A leucine on a strand near the end of the chain lies in the middle of this site on the molybdopterin synthase sulfur carrier subunit, with proline-bearing loops and acidic side chains around it.

The target sequence is: MVKVEFLGPIGKADMELEVSSLKELKEVLKKDQELSSWLEDCAVAVNDTIVNSLEVALRSGDRVSLLPPVCGG

The starting design, a minibinder of 76 residues, is: SLRIRRIEKYFRIILKELRRLLKNGKIREAKAMYRKFRKYSYSLFPEVAKMPESEARDLKRVAAELRRVMEEVANN

Modelled complex:
């Protein structure tokens, strides 16, 4: 299980997902309409380190944090 | 509280990456990251300043460090 943390003003509770890569994680999250509006603009950190590629593999126990840049407000 | 922990983690992750980029001489990347996160971060700094010290000591320290590093990036 990978733990997903939504940082900043998103307000969404932590999730646990069975995914093996950031690419797969992004596809799962795109199905949630509340997230789709700002998901493309978020920075992503794996275990508190920002990553710049969706090719990052994920393992059980990994933490993924979404950092929104600027919300529309 | 959850909000304090989430803001602290948000700041720590950004601060860590900005420091890494600066240490490695990647000034253009540091500026791009500053521009991406400055508005939201800056809006939070006054809110953090109002939080009780007993609940937000570490967050206040990280926020001050992040503000200082962001100013350094902005002036390069």
């Amino acid at each position: 299980m990978v733990k997903v943390e939504f940082l900043g003003p998103i307000g969404k509770a932590d999730m646990e997902l069975e995914v093996s890569s950031l690419k797969e994680l992004k596809e799962v999250l795109k199905k949630d309409q509340e997230l789709s509006s700002w998901l493309e603009d978020c920075a992503v950190a794996v275990n508190d380190t920002i990553v710049n590629s969706l090719e990052v593999a994920l393992r059980s126990g990994d933490r993924v944090s979404l950092l929104p840049p600027v919300c529309g407000g | 509280s959850l909000r304090i922990r989430r803001i602290e983690k948000y700041f720590r992750i950004i601060l860590k990456e900005l420091r890494r980029l600066l240490k490695n001489g990647k000034i253009r990347e540091a500026k791009a990251m500053y521009r991406k996160f400055r508005k939201y971060s800056y809006s939070l700094f006054p809110e953090v300043a109002k939080m009780p010290e007993s609940e937000a000591r570490d967050l206040k320290r990280v926020a001050a460090e992040l503000r200082r590093v962001m100013e350094e990036v902005a002036n390069n």

Every structure here is computed, and every verdict rests on a prediction about the interface, not on a measured affinity.

That leucine is the target's L67, and at the start it meets Y10, I13 and I14 from the binder's first helix and F37 from its second. Each step makes one mutation in the best binder so far, called the incumbent, and only an improvement is carried forward.

We begin with I13A, at a first-helix isoleucine that rests against the target's A45, D48, I50 and L67. The modelled interaction gets weaker. Alanine reaches only I50, and the binder also loses the salt bridge from its K9 to target D48 and the contact of its M33 with target I50. A methyl group is probably too small to fill this space.

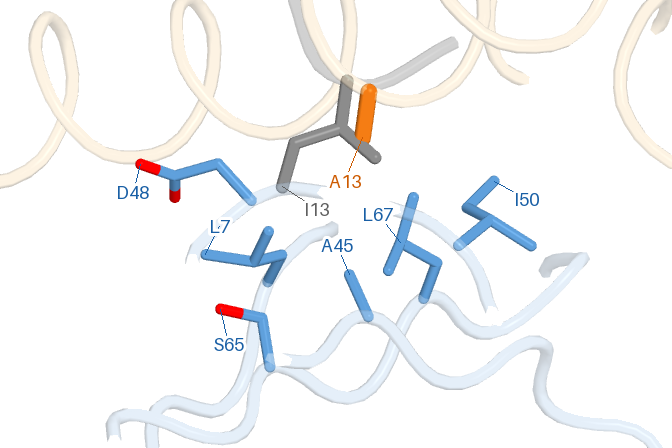
I13A, with the old side chain in gray, the new one in orange and target residues including A45, D48, I50 and L67 in blue. These views use one predicted model apiece and draw its polar contacts as dashes; a bond that most other predictions lack is treated as absent in the text.

K9Y replaces a first-helix lysine that touches the target's L7 and forms salt bridges with E5 and D48, though it sits near the like charge of R63. This design is predicted to bind far worse. The tyrosine cannot be placed reliably, so there are no new contacts to explain the drop.

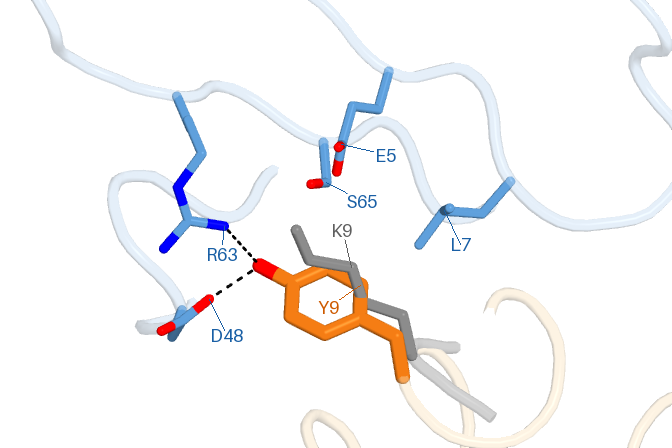
K9Y beside the target's E5, L7, D48 and R63.

I13L puts an isomer in place of the isoleucine that meets target A45, D48, I50 and L67. The mutation is predicted to be harmless, with no real gain. Leucine keeps D48 and L67 but gives up A45 and I50, while the binder's R6 and K16 gain hydrogen bonds to target backbone. A nonpolar side chain of the same size seems to serve about equally well.

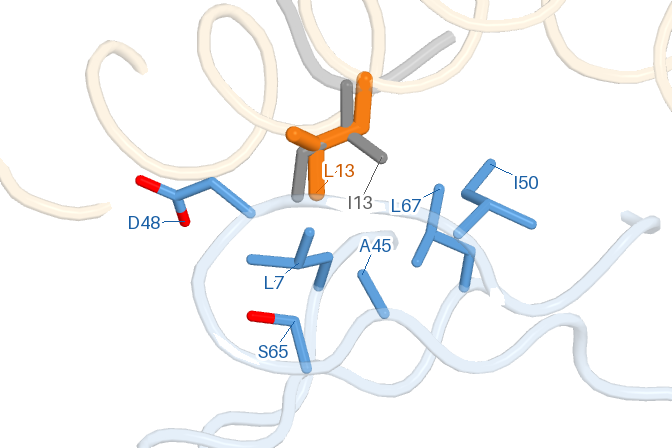
I13L among the target's A45, D48, I50 and L67.

On the second helix, Y40A removes a ring that lies against the target's G8 and P9. The change is computed to be favorable, and this design becomes the incumbent. Alanine touches target V70, the binder's R3 now reaches P9, and its R6 gains hydrogen bonds to the backbone of target G8 and I10. The tyrosine may have kept the first helix from settling against that loop.

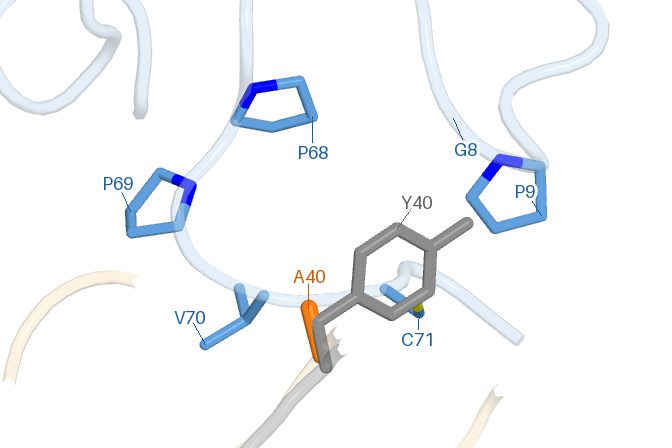
Y40A with the target's G8, P9 and P68 through C71.

Y10V shortens a first-helix tyrosine that now touches target L7, G8, L67 and P68 and hydrogen-bonds to the P68 backbone. It is predicted to weaken binding. Valine retains only L7, and the contacts just gained by the binder's R3 and R6 disappear. It presumably lacks the reach to span both target loops.

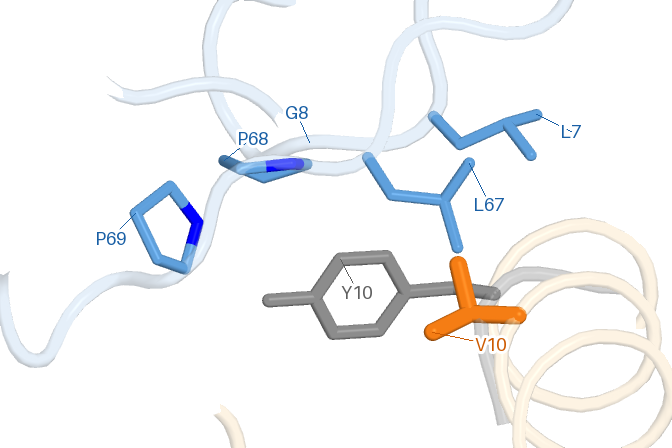
Y10V facing the target's L7, G8, L67 and P68.

Farther along the first helix, K16N exchanges a lysine that hydrogen-bonds to target T49. Predicted binding hardly moves. Asparagine finds no lasting partner on the target, which suggests that the hydrogen bond contributes little.

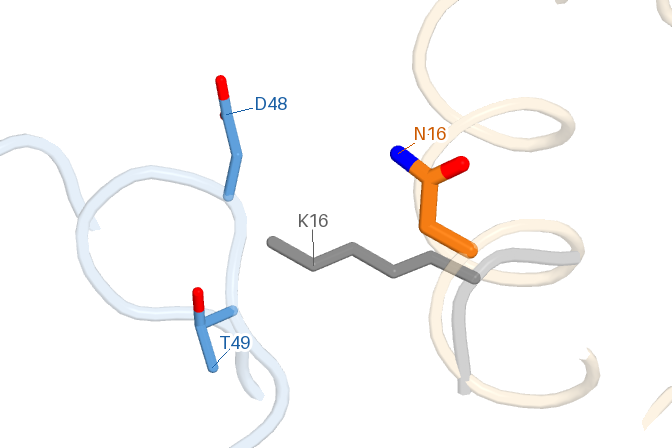
K16N next to the target's D48 and T49.

K16Y trades the same lysine, with its bond to target T49, for an aromatic residue. The modelled interaction stays about level. Tyrosine also fails to hold a contact. Polar bonds at a surface compete with water, which may be why such different side chains fare alike here.

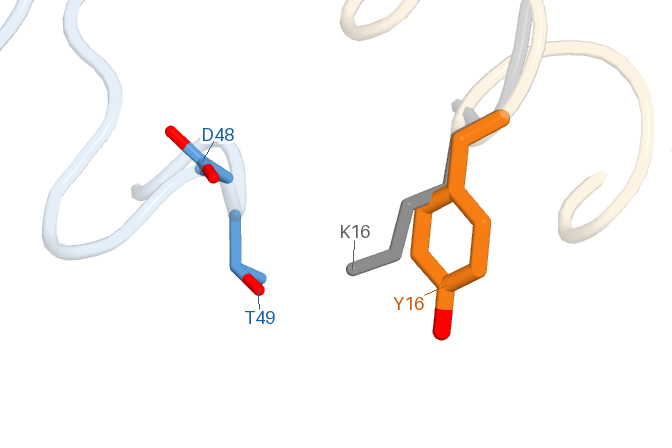
K16Y next to the target's D48 and T49.

A40G strips the methyl group from the incumbent's alanine, which touches target V70. This step is computed to be neutral, so alanine stays. Glycine only grazes target P69, V70 and C71. The binder's Y10 gains contact with C71 while its L44 loses P9, and these shifts may cancel.

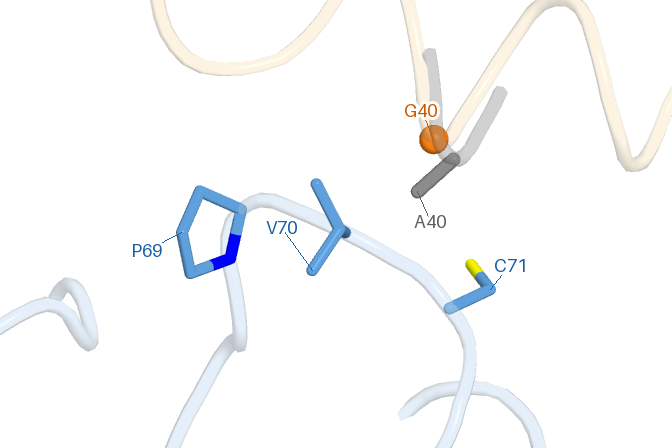
A40G near the target's P69, V70 and C71.

I7L alters a first-helix residue that just brushes the target's G8 and P9. The design is predicted to bind about as well as the incumbent. Leucine sits more fully against both, but the binder's R3 loses P9 and its R6 loses the backbone hydrogen bond with G8. A local gain is apparently paid for nearby.

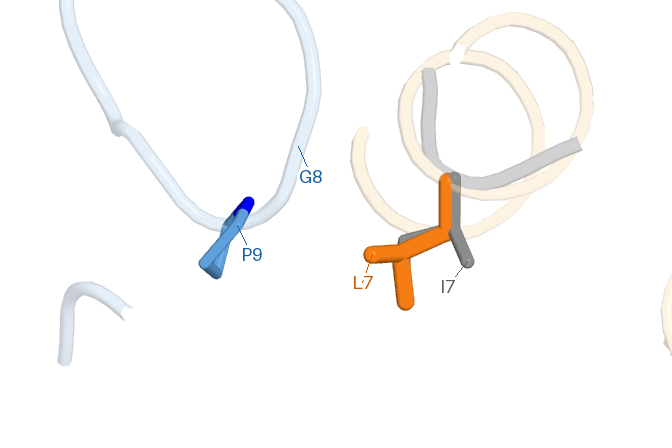
I7L alongside the target's G8 and P9.

F37Q puts an amide where a second-helix phenyl ring covers target A43, L67 and P69. The modelled interaction gets much weaker. Glutamine hydrogen-bonds to the L67 backbone, but the ring's packing is gone, and the binder's neighboring K36 lets go of target D41 and P69. A polar bond seems a poor substitute for burying this nonpolar patch.

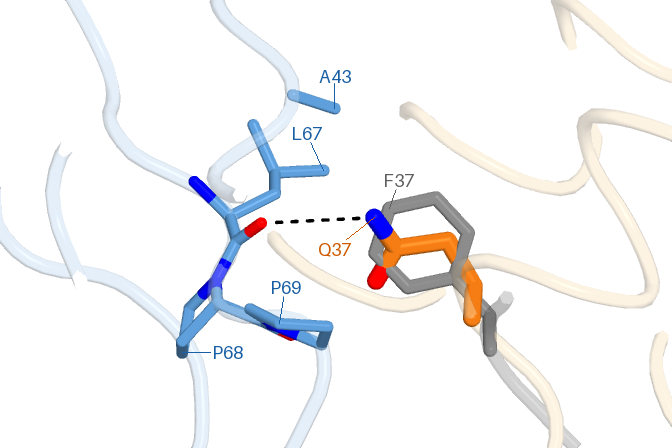
F37Q with the target's A43, L67, P68 and P69.

I13F brings a ring to the position where isoleucine meets target A45, D48, I50 and L67. The mutation is computed to be unfavorable. Phenylalanine keeps all those partners and adds target L7, yet the binder's I14 loses L67 and its R3 loses P9. The extra bulk may push neighbors away. Taken with alanine and leucine, this points to a space suited to a medium-sized side chain.

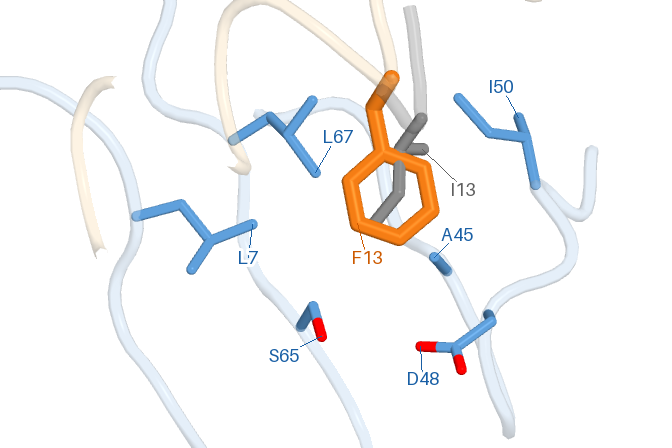
I13F among the target's L7, A45, D48, I50 and L67.

K9Y now returns in the design carrying A40, where the lysine still touches target L7 and pairs with E5 and D48. Here it is predicted to be harmless, though no improvement. Tyrosine keeps L7, shedding both the salt bridges and the likely repulsion from target R63. The contacts do not explain the contrast with the earlier attempt, a reminder that a result need not transfer between backgrounds.

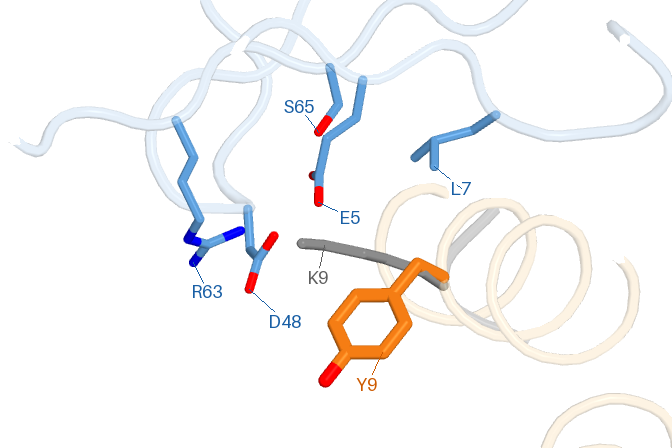
K9Y with the target's E5, L7, D48 and R63.

R6K changes a first-helix arginine that forms a salt bridge with target D14 and hydrogen bonds with the target's backbone at G8, I10 and K12. Binding is predicted to strengthen, and lysine joins A40 in the incumbent. It keeps the links to D14, G8 and K12, exchanges the I10 bond for one to target F6, and lies against target L7. Its compact charged tip may fit this loop better than arginine's broad one.

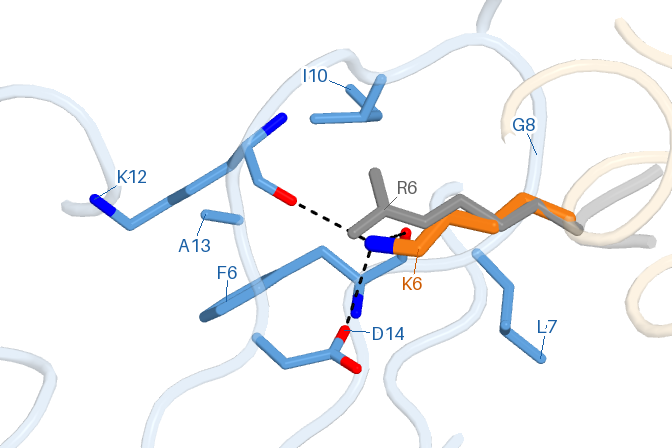
R6K at the target's F6, L7, G8, I10, K12 and D14.

Y10F removes only the hydroxyl from the tyrosine that touches target L7, G8, L67 and P68 and bonds to the P68 backbone. The resulting design is predicted to bind worse. Phenylalanine preserves the ring's contacts but cannot make the hydrogen bond. With so little else changed, that bond is the likely reason tyrosine is preferred.

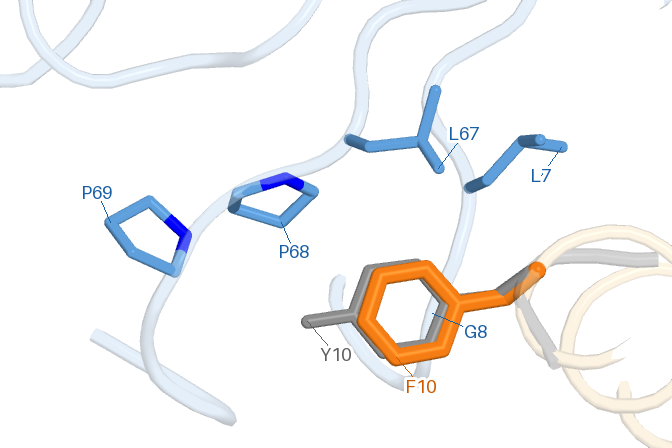
Y10F facing the target's L7, G8, L67 and P68.

With F37E, a carboxylate replaces the ring lying over target A43, L67 and P69. This is computed to be highly unfavorable. Glutamate scarcely reaches the target, and the first helix suffers too: binder K6 and Y10 lose their hydrogen bonds to G8 and P68, respectively, and binder I13 leaves L67. As with glutamine, a polar group appears ill suited to this patch, and the ring may help seat the whole binder.

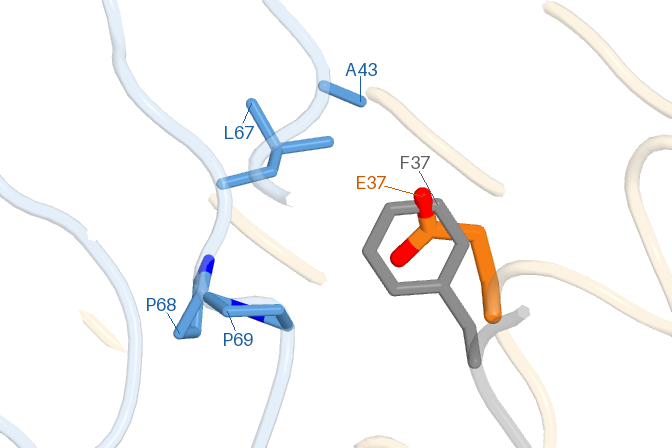
F37E with the target's A43, L67, P68 and P69.

A40K places a long, charged side chain where alanine touches target V70. The step is predicted to be harmful. Lysine reaches C71 as well as V70, but binder K6 and Y10 lose their links to target G8, and binder L44 loses P9. A charge may be awkward among these largely nonpolar loop residues.

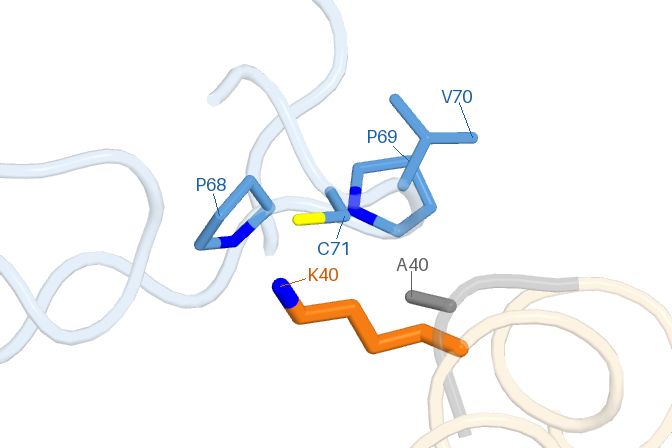
A40K near the target's P68, P69, V70 and C71.

E17F swaps a first-helix glutamate that leans on target I50 for a hydrophobic ring. The modelled interaction weakens. Phenylalanine touches the same I50 and gains nothing else, so the contacts leave this result unexplained.

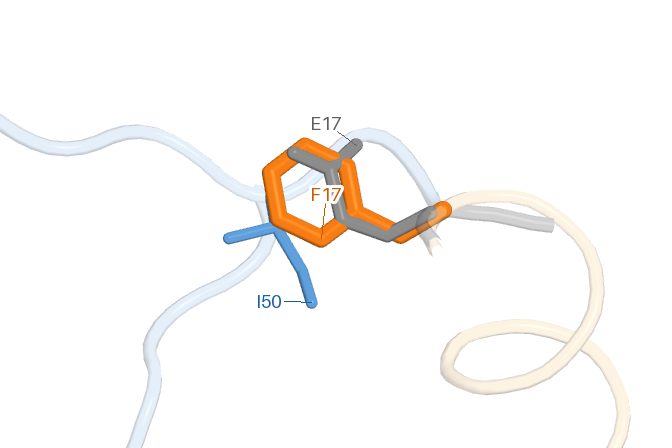
E17F beside the target's I50.

K6L removes the charge from the lysine that pairs with target D14, touches L7 and hydrogen-bonds to the backbone of F6, G8 and K12. The mutation is predicted to weaken binding. Only the backbone-to-backbone bond with G8 survives. Leucine's side chain can form neither a salt bridge nor a hydrogen bond, which probably accounts for the loss.

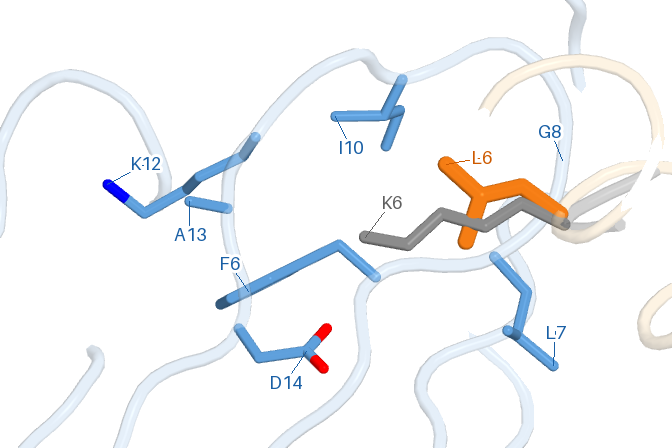
K6L at the target's F6, L7, G8, K12 and D14.

A40L gives a branched, nonpolar side chain to the position where alanine meets target V70. It is predicted to be helpful and is carried forward. Leucine contacts the target's P9, P68, P69, V70 and C71, while binder I7 gains P9 and binder F37 gains P68. It seems to fill a gap between the loops that alanine and glycine leave open, without tyrosine's bulk or lysine's charge.

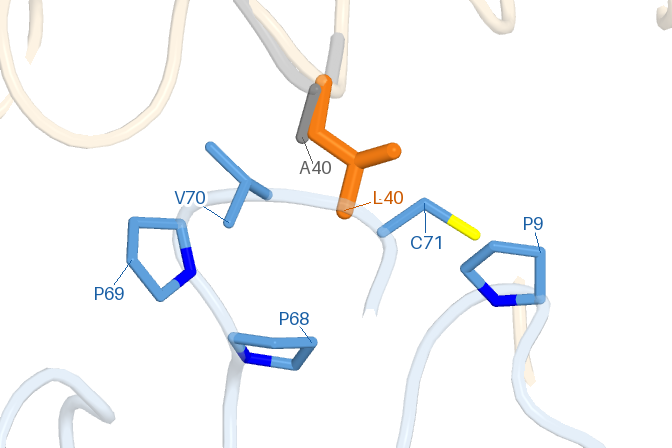
A40L with the target's P9 and P68 through C71.

That incumbent is the best design overall. It differs from the start by R6K and Y40L, the latter reached by way of alanine. It is predicted to bind far better than the starting design, and its interface is modelled with confidence.

Its sequence is: SLRIRKIEKYFRIILKELRRLLKNGKIREAKAMYRKFRKLSYSLFPEVAKMPESEARDLKRVAAELRRVMEEVANN

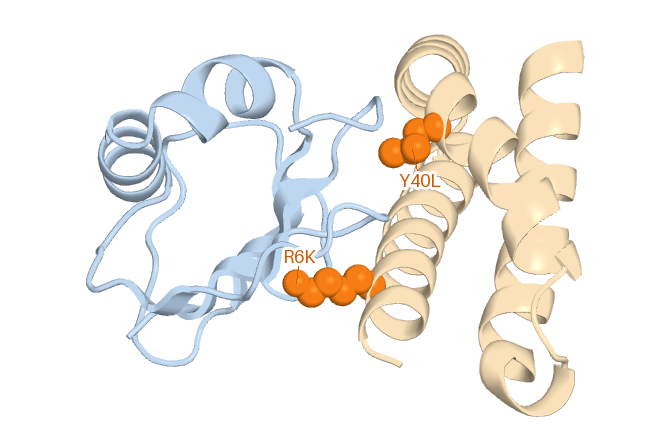
The whole final complex, with the target in pale blue, the binder in pale orange and the side chains that differ from the start, K6 and L40, as orange spheres.

The predictions favor a nonpolar core around the target's L67. Binder position 37 does best with phenylalanine over target A43, L67, P68 and P69, and position 13 with a medium aliphatic residue, isoleucine or leucine. At position 40, leucine is the best of those tried, bridging the target's P9 and its P68 to C71 loop. They also favor polar anchors beside this core: tyrosine at binder position 10, with its hydroxyl on the target's P68 backbone, and lysine at position 6, engaging target D14 and nearby backbone.

Binder positions 7 and 16 tolerate the substitutions tried, while lysine is the safer choice at 9, where tyrosine's effect varies with the background. Above all, the predictions argue against glutamine or glutamate at 37. They also disfavor alanine or phenylalanine at 13, tyrosine or lysine at 40, phenylalanine at 17, and losing either the hydroxyl at 10 or the positive charge at 6.